Student: The target is nitrogen fixation nifHD region GlnB-like protein 1 from Methanothermobacter marburgensis.

Target sequence: MKMIRAIIRPEKSEEVADALDDAGFPALTKIDVIGRGKQKGIRFDEIYYDEIPKTMMLIVVDDADAERVVLVISESGYTGKIGDGKIFISPVENAYTVRTREEGL

Starting minibinder sequence: SPYRGLSKEEVFAILADIDRIKEILEELGPGENPALRRALEARLASYYPMFRAAMPGSIRIYFDDFN

Structure prediction before any mutation:
Amino acid sequence: MKMIRAIIRPEKSEEVADALDDAGFPALTKIDVIGRGKQKGIRFDEIYYDEIPKTMMLIVVDDADAERVVLVISESGYTGKIGDGKIFISPVENAYTVRTREEGL
Amino acid sequence: SPYRGLSKEEVFAILADIDRIKEILEELGPGENPALRRALEARLASYYPMFRAAMPGSIRIYFDDFN
């Protein structure tokens, strides 16, 4: 299993979620975050400004699906401008369904 | 709205304006139109505190530069 954490533009959130649903991945968690990426902030009147809103999408999928999910997010969240975001992929050792205590997705 | 005191539409409009302002600033040469540069930088500086106020308890994330 892989956990996919996608940091994307908030204005692309619905488009990305819809594209994932259409590709067979309707299960996701959205988290509203604020932060700085590659594009650094601005200094004005000796004050530094550097944080902007982003959306983090968290998705856990089988290993075989991870590359396809990354492509769906990349294509649907794309503008070509700095600030499009970043996708992190990490292994998941195990998952447990709280209701049933069954292992796996 | 996940933004305190701002609608999604307002935040999205501000984010679009930030992108446009940064493009204009990038295209300006050193010393080119300094009054415009200062006005655009002041406009950016007015936006960032609005986000901090709208998201007081939000998780802060900093990307590593992998490119």

All structures and outcomes here are predicted rather than measured.

If we swap in I59P/I61V/F66S, does the binder hold onto the target any differently?

Tutor: Yes, it is predicted to hold on better. Binder Pro59, in a loop, keeps the backbone hydrogen bond to target Ile34 and adds contact with Ile31. In the binder's strand, Val61 still pairs with target Ile34 and Arg36 and touches Val33, but no longer reaches Ile7 or Met56. Binder Ser66 gives up the contact with target Lys86. The credit cannot be divided, and all three substitutions enter the parent sequence.

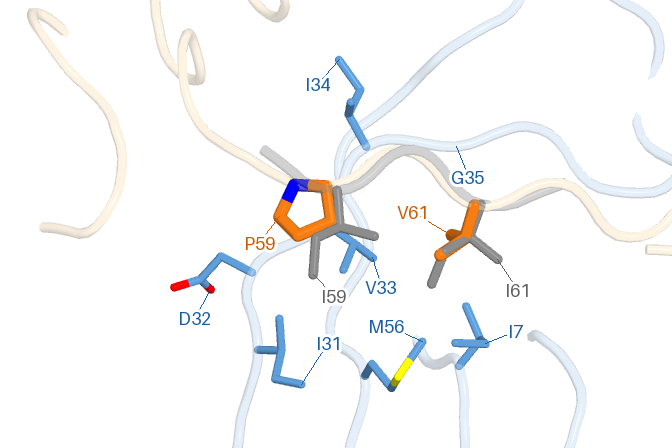
I61V and I59P near target Ile7, Ile31, Val33 and Met56, with old side chains gray, new ones orange and target residues blue. The close-ups each come from a single predicted structure, whose polar contacts are dashed; only those that persist from model to model count as bonds in the text.

Student: Does binding get worse or better with the F63Y variant?

Tutor: Most likely neither, by prediction. At this binder loop position, either ring rests against target Ile7, Gly37 and Phe88. Tyrosine adds contact with target Arg36 and Lys86 and a backbone hydrogen bond to Lys38, but these bring no clear gain, so the parent sequence stays.

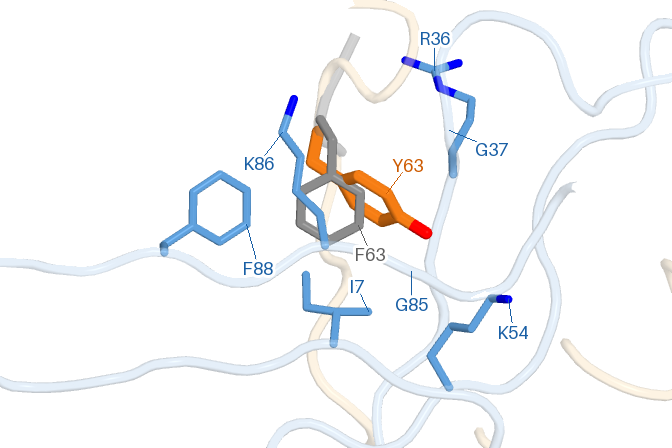
F63Y among target Ile7, Arg36, Gly37, Lys86 and Phe88.

Student: How would you classify the effect of R52N/R60F/F63M on affinity: enhancing, neutral or detrimental?

Tutor: Detrimental, in the model. Binder Arg52, in the second helix, and Arg60, in the strand, both form salt bridges with target Glu51, and neither replacement carries a charge. Binder Met63 touches target Lys38 instead of Ile7, Gly37 and Phe88. Either the lost charge pairing or the lost packing could be responsible. The variant is dropped.

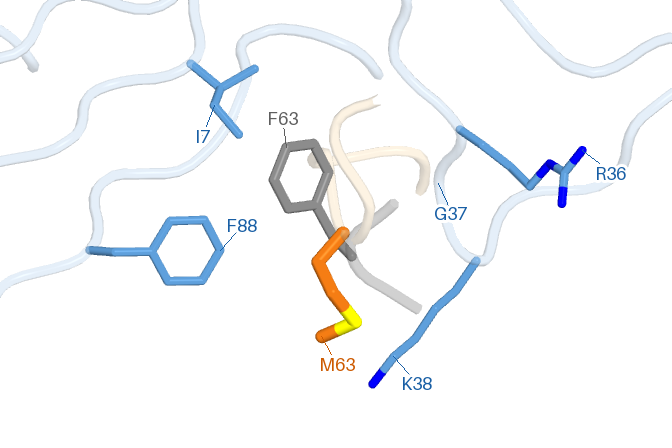
F63M beside target Ile7, Gly37, Lys38 and Phe88.

Student: Does A42K/A45I/S66F change the binder's hold?

Tutor: Not really; the predicted hold is much as before. In the binder's second helix, Lys42 loses alanine's contact with target Phe44 and only grazes Glu46, while Ile45 trades target Phe44 and Tyr49 for Ile42, Glu46 and Tyr48. Binder Phe66 lies against target Lys38, Lys86 and Phe88. The extra bulk brings no net benefit and is not kept.

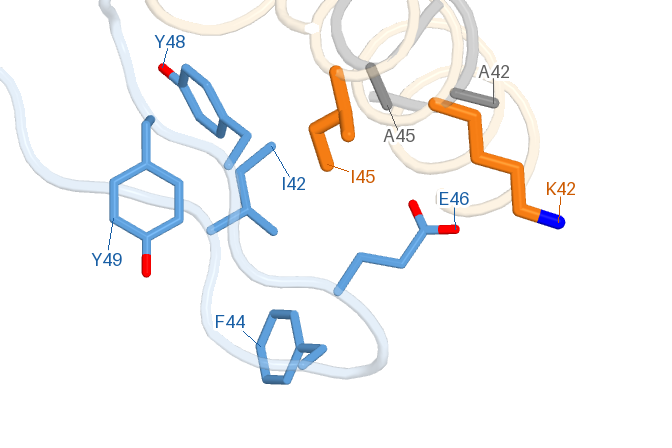
A45I and A42K near target Ile42, Phe44, Glu46, Tyr48 and Tyr49.

Student: Is binding worse or better with A42Q/P59E?

Tutor: Neither is expected. Binder Gln42 touches target Phe44 as alanine does. Binder Glu59 loses proline's packing against target Ile31 and Val33 but retains the hydrogen bond to Ile34, suggesting that the backbone matters more here than the side chain. The parent sequence stands.

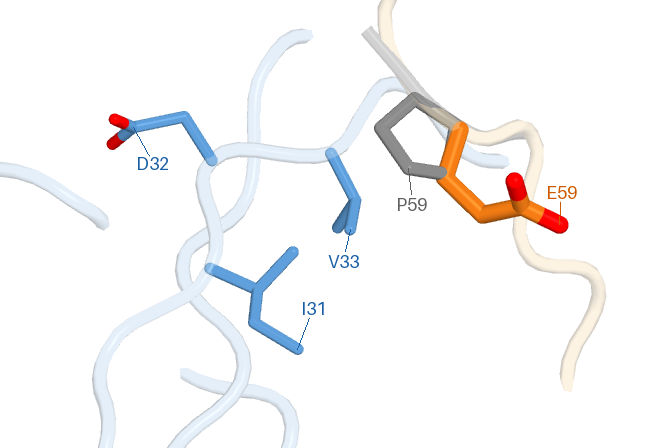
P59E next to target Ile31, Asp32 and Val33.

Student: Is S58A enhancing, neutral or detrimental?

Tutor: Slightly enhancing for predicted affinity. In the loop before the binder's strand, Ser58 hydrogen bonds to the backbone of target Asp32 and touches Val33. Alanine gives up that bond and sits against both Val33 and Ile34. A hydroxyl must shed water to bond at an interface, so a plain methyl group may suit this nonpolar patch a little better. Ala58 joins the parent sequence.

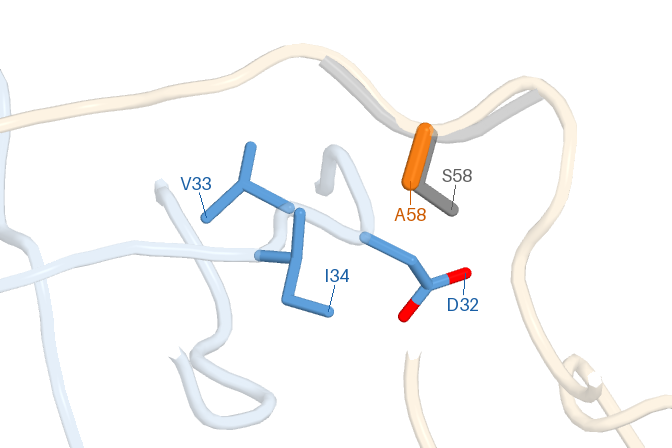
S58A alongside target Asp32, Val33 and Ile34.

Student: If we swap in F12K/Y48V, does the binder hold on any differently?

Tutor: Not really, as modelled. In the binder's first helix, Lys12 keeps contact with target Glu11 but loses Pro10. In the second, binder Tyr48 spans target Tyr49 through Ile52, whereas valine reaches only Tyr49. Losing both rings costs little overall, which suggests neither is essential. Neither substitution is carried forward.

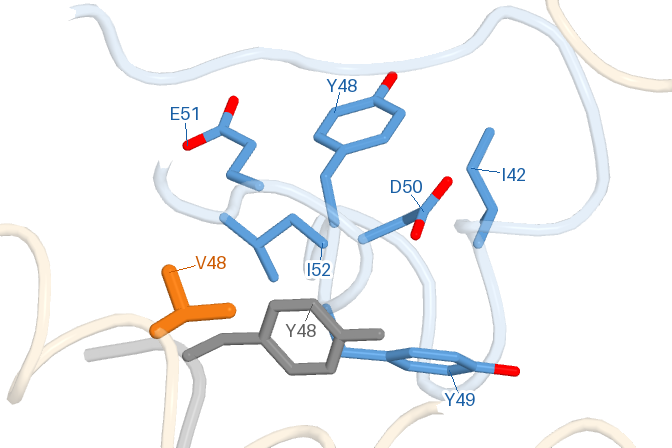
Binder Y48V near target Tyr49, Asp50, Glu51 and Ile52.

Student: Does binding get worse or better with Y48S/F63Y?

Tutor: Better, the predictions say. Binder Ser48 replaces the ring's broad packing with a hydrogen bond to the backbone of target Glu51. Binder Tyr63 keeps its backbone bonds and adds contact with target Gly35 and Arg36, while binder Arg60 and Tyr62 lose their links to target Glu51. F63Y alone was neutral, which points toward Ser48, but that was in an earlier parent sequence, and the two may cooperate. Both are kept.

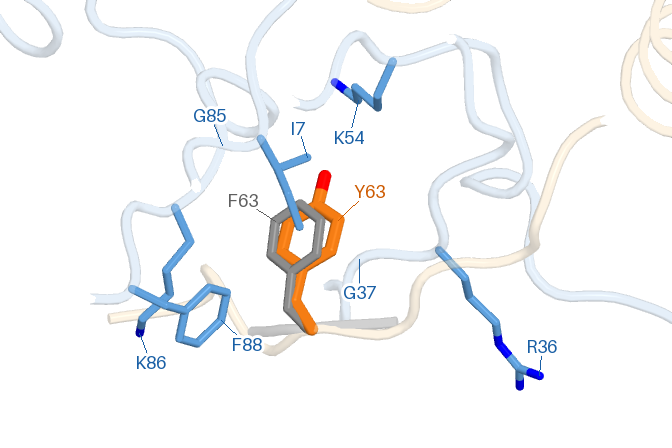
F63Y surrounded by target Ile7, Arg36, Gly37, Gly85 and Phe88.

Student: How would you classify E26A/R43K/P59E?

Tutor: Neutral for computed affinity. Binder helix residues Glu26 and Arg43 have no lasting contact with the target; Ala26 only brushes target Gly41 and Ile42, and Lys43 finds no stable partner. Binder Glu59 again loses target Val33 while preserving the backbone bond to Ile34. The parent sequence is unchanged.

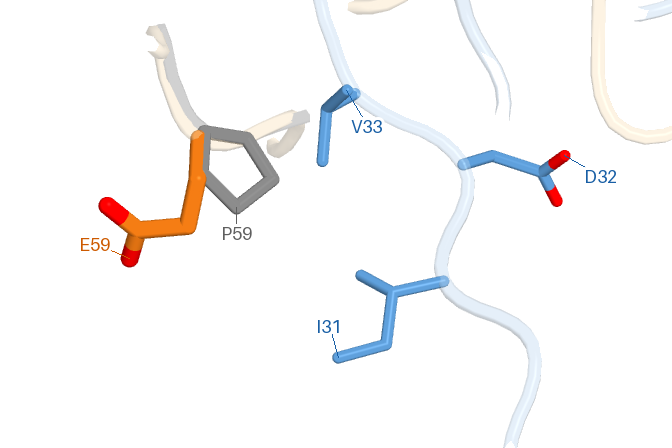
P59E with target Ile31, Asp32 and Val33.

Student: Does the S48K variant hold the target any differently?

Tutor: Yes, it is predicted to lose some hold. Binder Lys48 forms a salt bridge with target Glu51, but sacrifices serine's hydrogen bond to that residue's backbone. Binder Tyr63 also loses its backbone bond to target Lys38. A long, flexible side chain is costly to immobilize, and the new charge pair may not repay that. Ser48 stays.

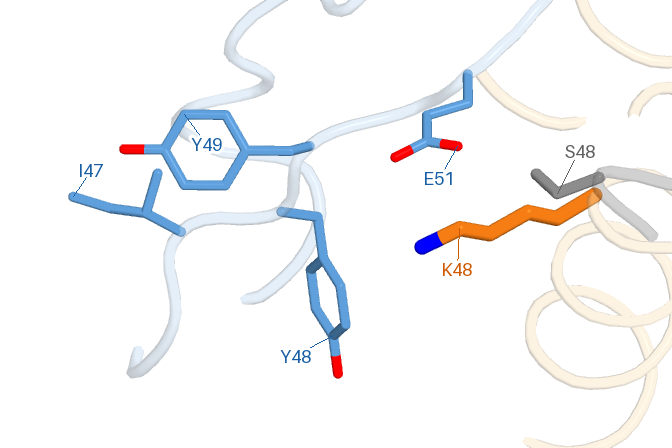
Binder S48K near target Ile47, Tyr48, Tyr49 and Glu51.

Student: Worse or better with S48Y/V61I?

Tutor: Worse binding is expected. Binder Tyr48 spreads over target Ile42 and Tyr49 through Ile52, in place of serine's hydrogen bond. Binder Ile61 reaches target Met56 as well as Ile7 and Val33. Both substitutions undo parts of earlier gains, so smaller residues may fit better, though this variant cannot apportion the loss. Neither is retained.

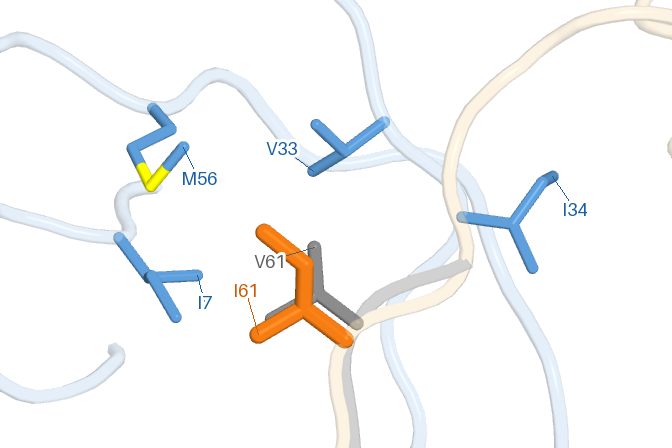
V61I against target Ile7, Val33, Ile34 and Met56.

Student: Is E23D/A58H enhancing, neutral or detrimental?

Tutor: Detrimental to modelled affinity. Asp23, in the binder's first helix, preserves the salt bridge with target Lys81. Binder His58 lies against target Asp32 instead of Val33. I suspect the ring is too large for a spot that accepts serine and alanine, but the shorter acid could contribute, and salt bridges to target Asp50 and Lys38 also disappear. We keep the parent sequence.

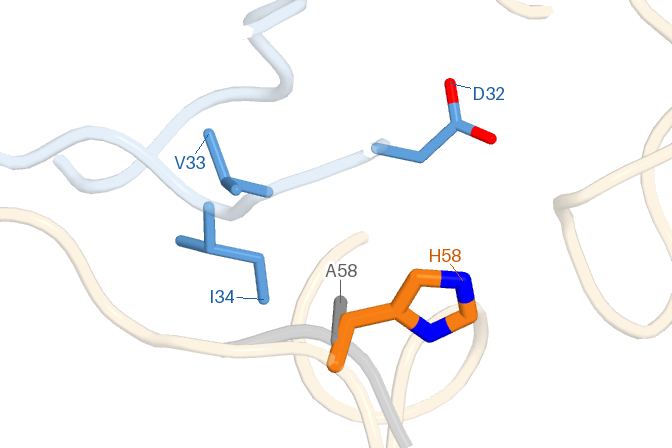
A58H beside target Asp32, Val33 and Ile34.

Student: If we swap in V61F, does the hold change?

Tutor: Yes, the predicted hold weakens. Binder Phe61 keeps the strand's backbone bonds and touches target Ile7, Met56 and Phe88, but leaves Val33. Its neighbours suffer too: binder Tyr62 loses target Arg36, and binder Tyr63 loses target Ile7 and Gly35. The ring probably crowds a surface that valine shares with them. As the only substitution, it accounts for the loss, and Val61 remains.

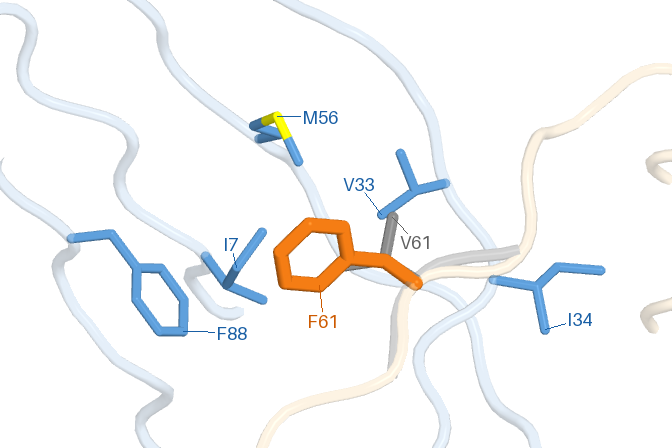
V61F among target Ile7, Val33, Met56 and Phe88.

Student: Does binding get worse or better with Y62D/Y63L?

Tutor: Slightly better, by prediction. Binder Asp62 only skims target Arg36, where tyrosine was packed. Binder Leu63 keeps target Ile7, Gly35 and the backbone bond to Arg36, and adds Lys54, while giving up other contacts, including Phe88 and the bond to Lys38. Binder Arg60 regains its salt bridge with target Glu51. That bridge, or an acid near target Arg36, might help, but the effects are not separated. Both substitutions enter the parent sequence.

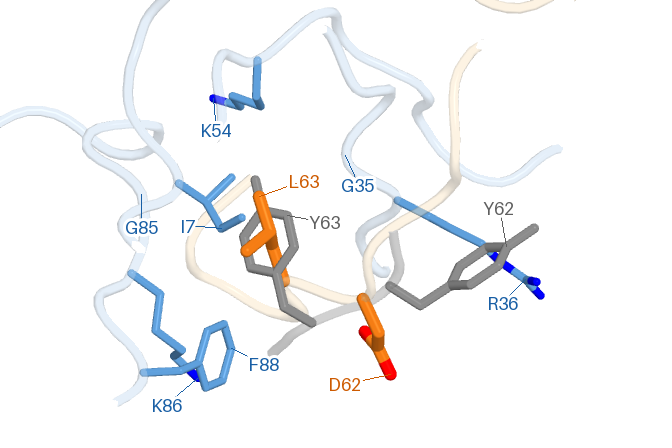
Y63L and Y62D near target Ile7, Gly35, Arg36, Lys54 and Phe88.

Student: How would you classify A45I/P59I/V61I?

Tutor: Detrimental, as computed. Binder Ile45 still touches target Tyr48 but loses alanine's backbone hydrogen bond to it. Binder Ile59 loses target Val33, and binder Ile61 again extends to target Met56. Ile61 is a plausible culprit, since it keeps appearing on the weaker side of comparisons, although never as the only change. The variant is set aside.

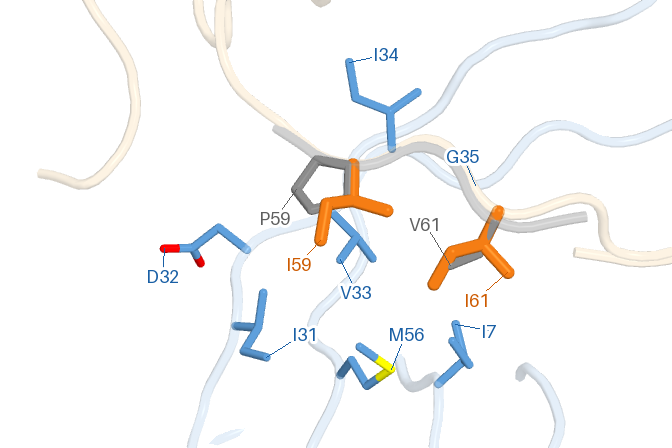
V61I and P59I alongside target Ile7, Ile31, Val33 and Met56.

Student: Does the binder hold on any differently with D19H/M55Y?

Tutor: Yes, it is predicted to hold far less well. In the parent sequence, Asp19 in the first helix forms a salt bridge with target Arg9, and binder Met55, in a loop, nestles against target Asp32, Ile34 and Pro53. Histidine removes the negative charge, and tyrosine replaces a pliable chain with a rigid ring. Either could be disruptive, but the variant cannot be placed reliably on the target, so no new contacts explain the loss. It is rejected.

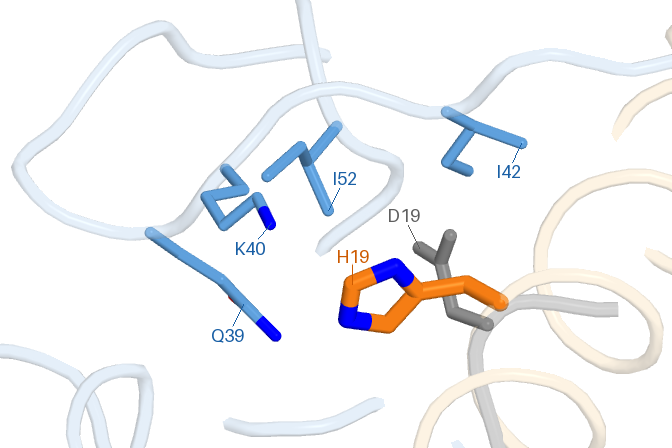
D19H, with the old binder overlaid on the new pose, near target Gln39, Lys40, Ile42 and Ile52.

Student: Which sequence is best overall?

Tutor: The one carrying Y48S/S58A/I59P/I61V/Y62D/F63L/F66S relative to the start. Its predicted binding is far better than the starting design's, and its interface is modelled with confidence.

Final sequence: SPYRGLSKEEVFAILADIDRIKEILEELGPGENPALRRALEARLASYSPMFRAAMPGAPRVDLDDSN

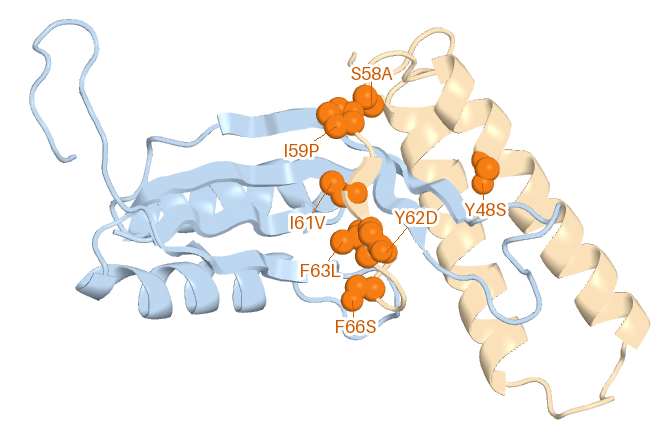
The whole final complex, with the target pale blue, the binder pale orange and side chains that differ from the start as orange spheres.

Student: So what does this target want from a binder?

Tutor: The predictions favor backbone pairing between binder positions 59, 61 and 63 and target Ile34 and Arg36, supported by compact nonpolar side chains. That means binder Ala58 and Pro59 against target Val33, Val61 against target Val33 and Ile7, and leucine or an aromatic ring at 63 against target Ile7. Position 59 also tolerates glutamate.

Around target Glu51, they favor a small hydrogen-bonding serine at binder position 48 and arginines at 52 and 60. The binder's first helix supplies complementary charges, with Asp19, Lys22 and Glu23 facing target Arg9, Asp50 and Lys81 respectively, while binder Met55 covers target Ile34 and Pro53.

They disfavor phenylalanine at binder position 61 and lysine at 48. From combined substitutions, and so less certainly for each, they also argue against isoleucine at 61, histidine at 58, removing both arginines, and above all replacing Asp19 and Met55 together. On this surface, a close fit appears to serve predicted binding better than added bulk.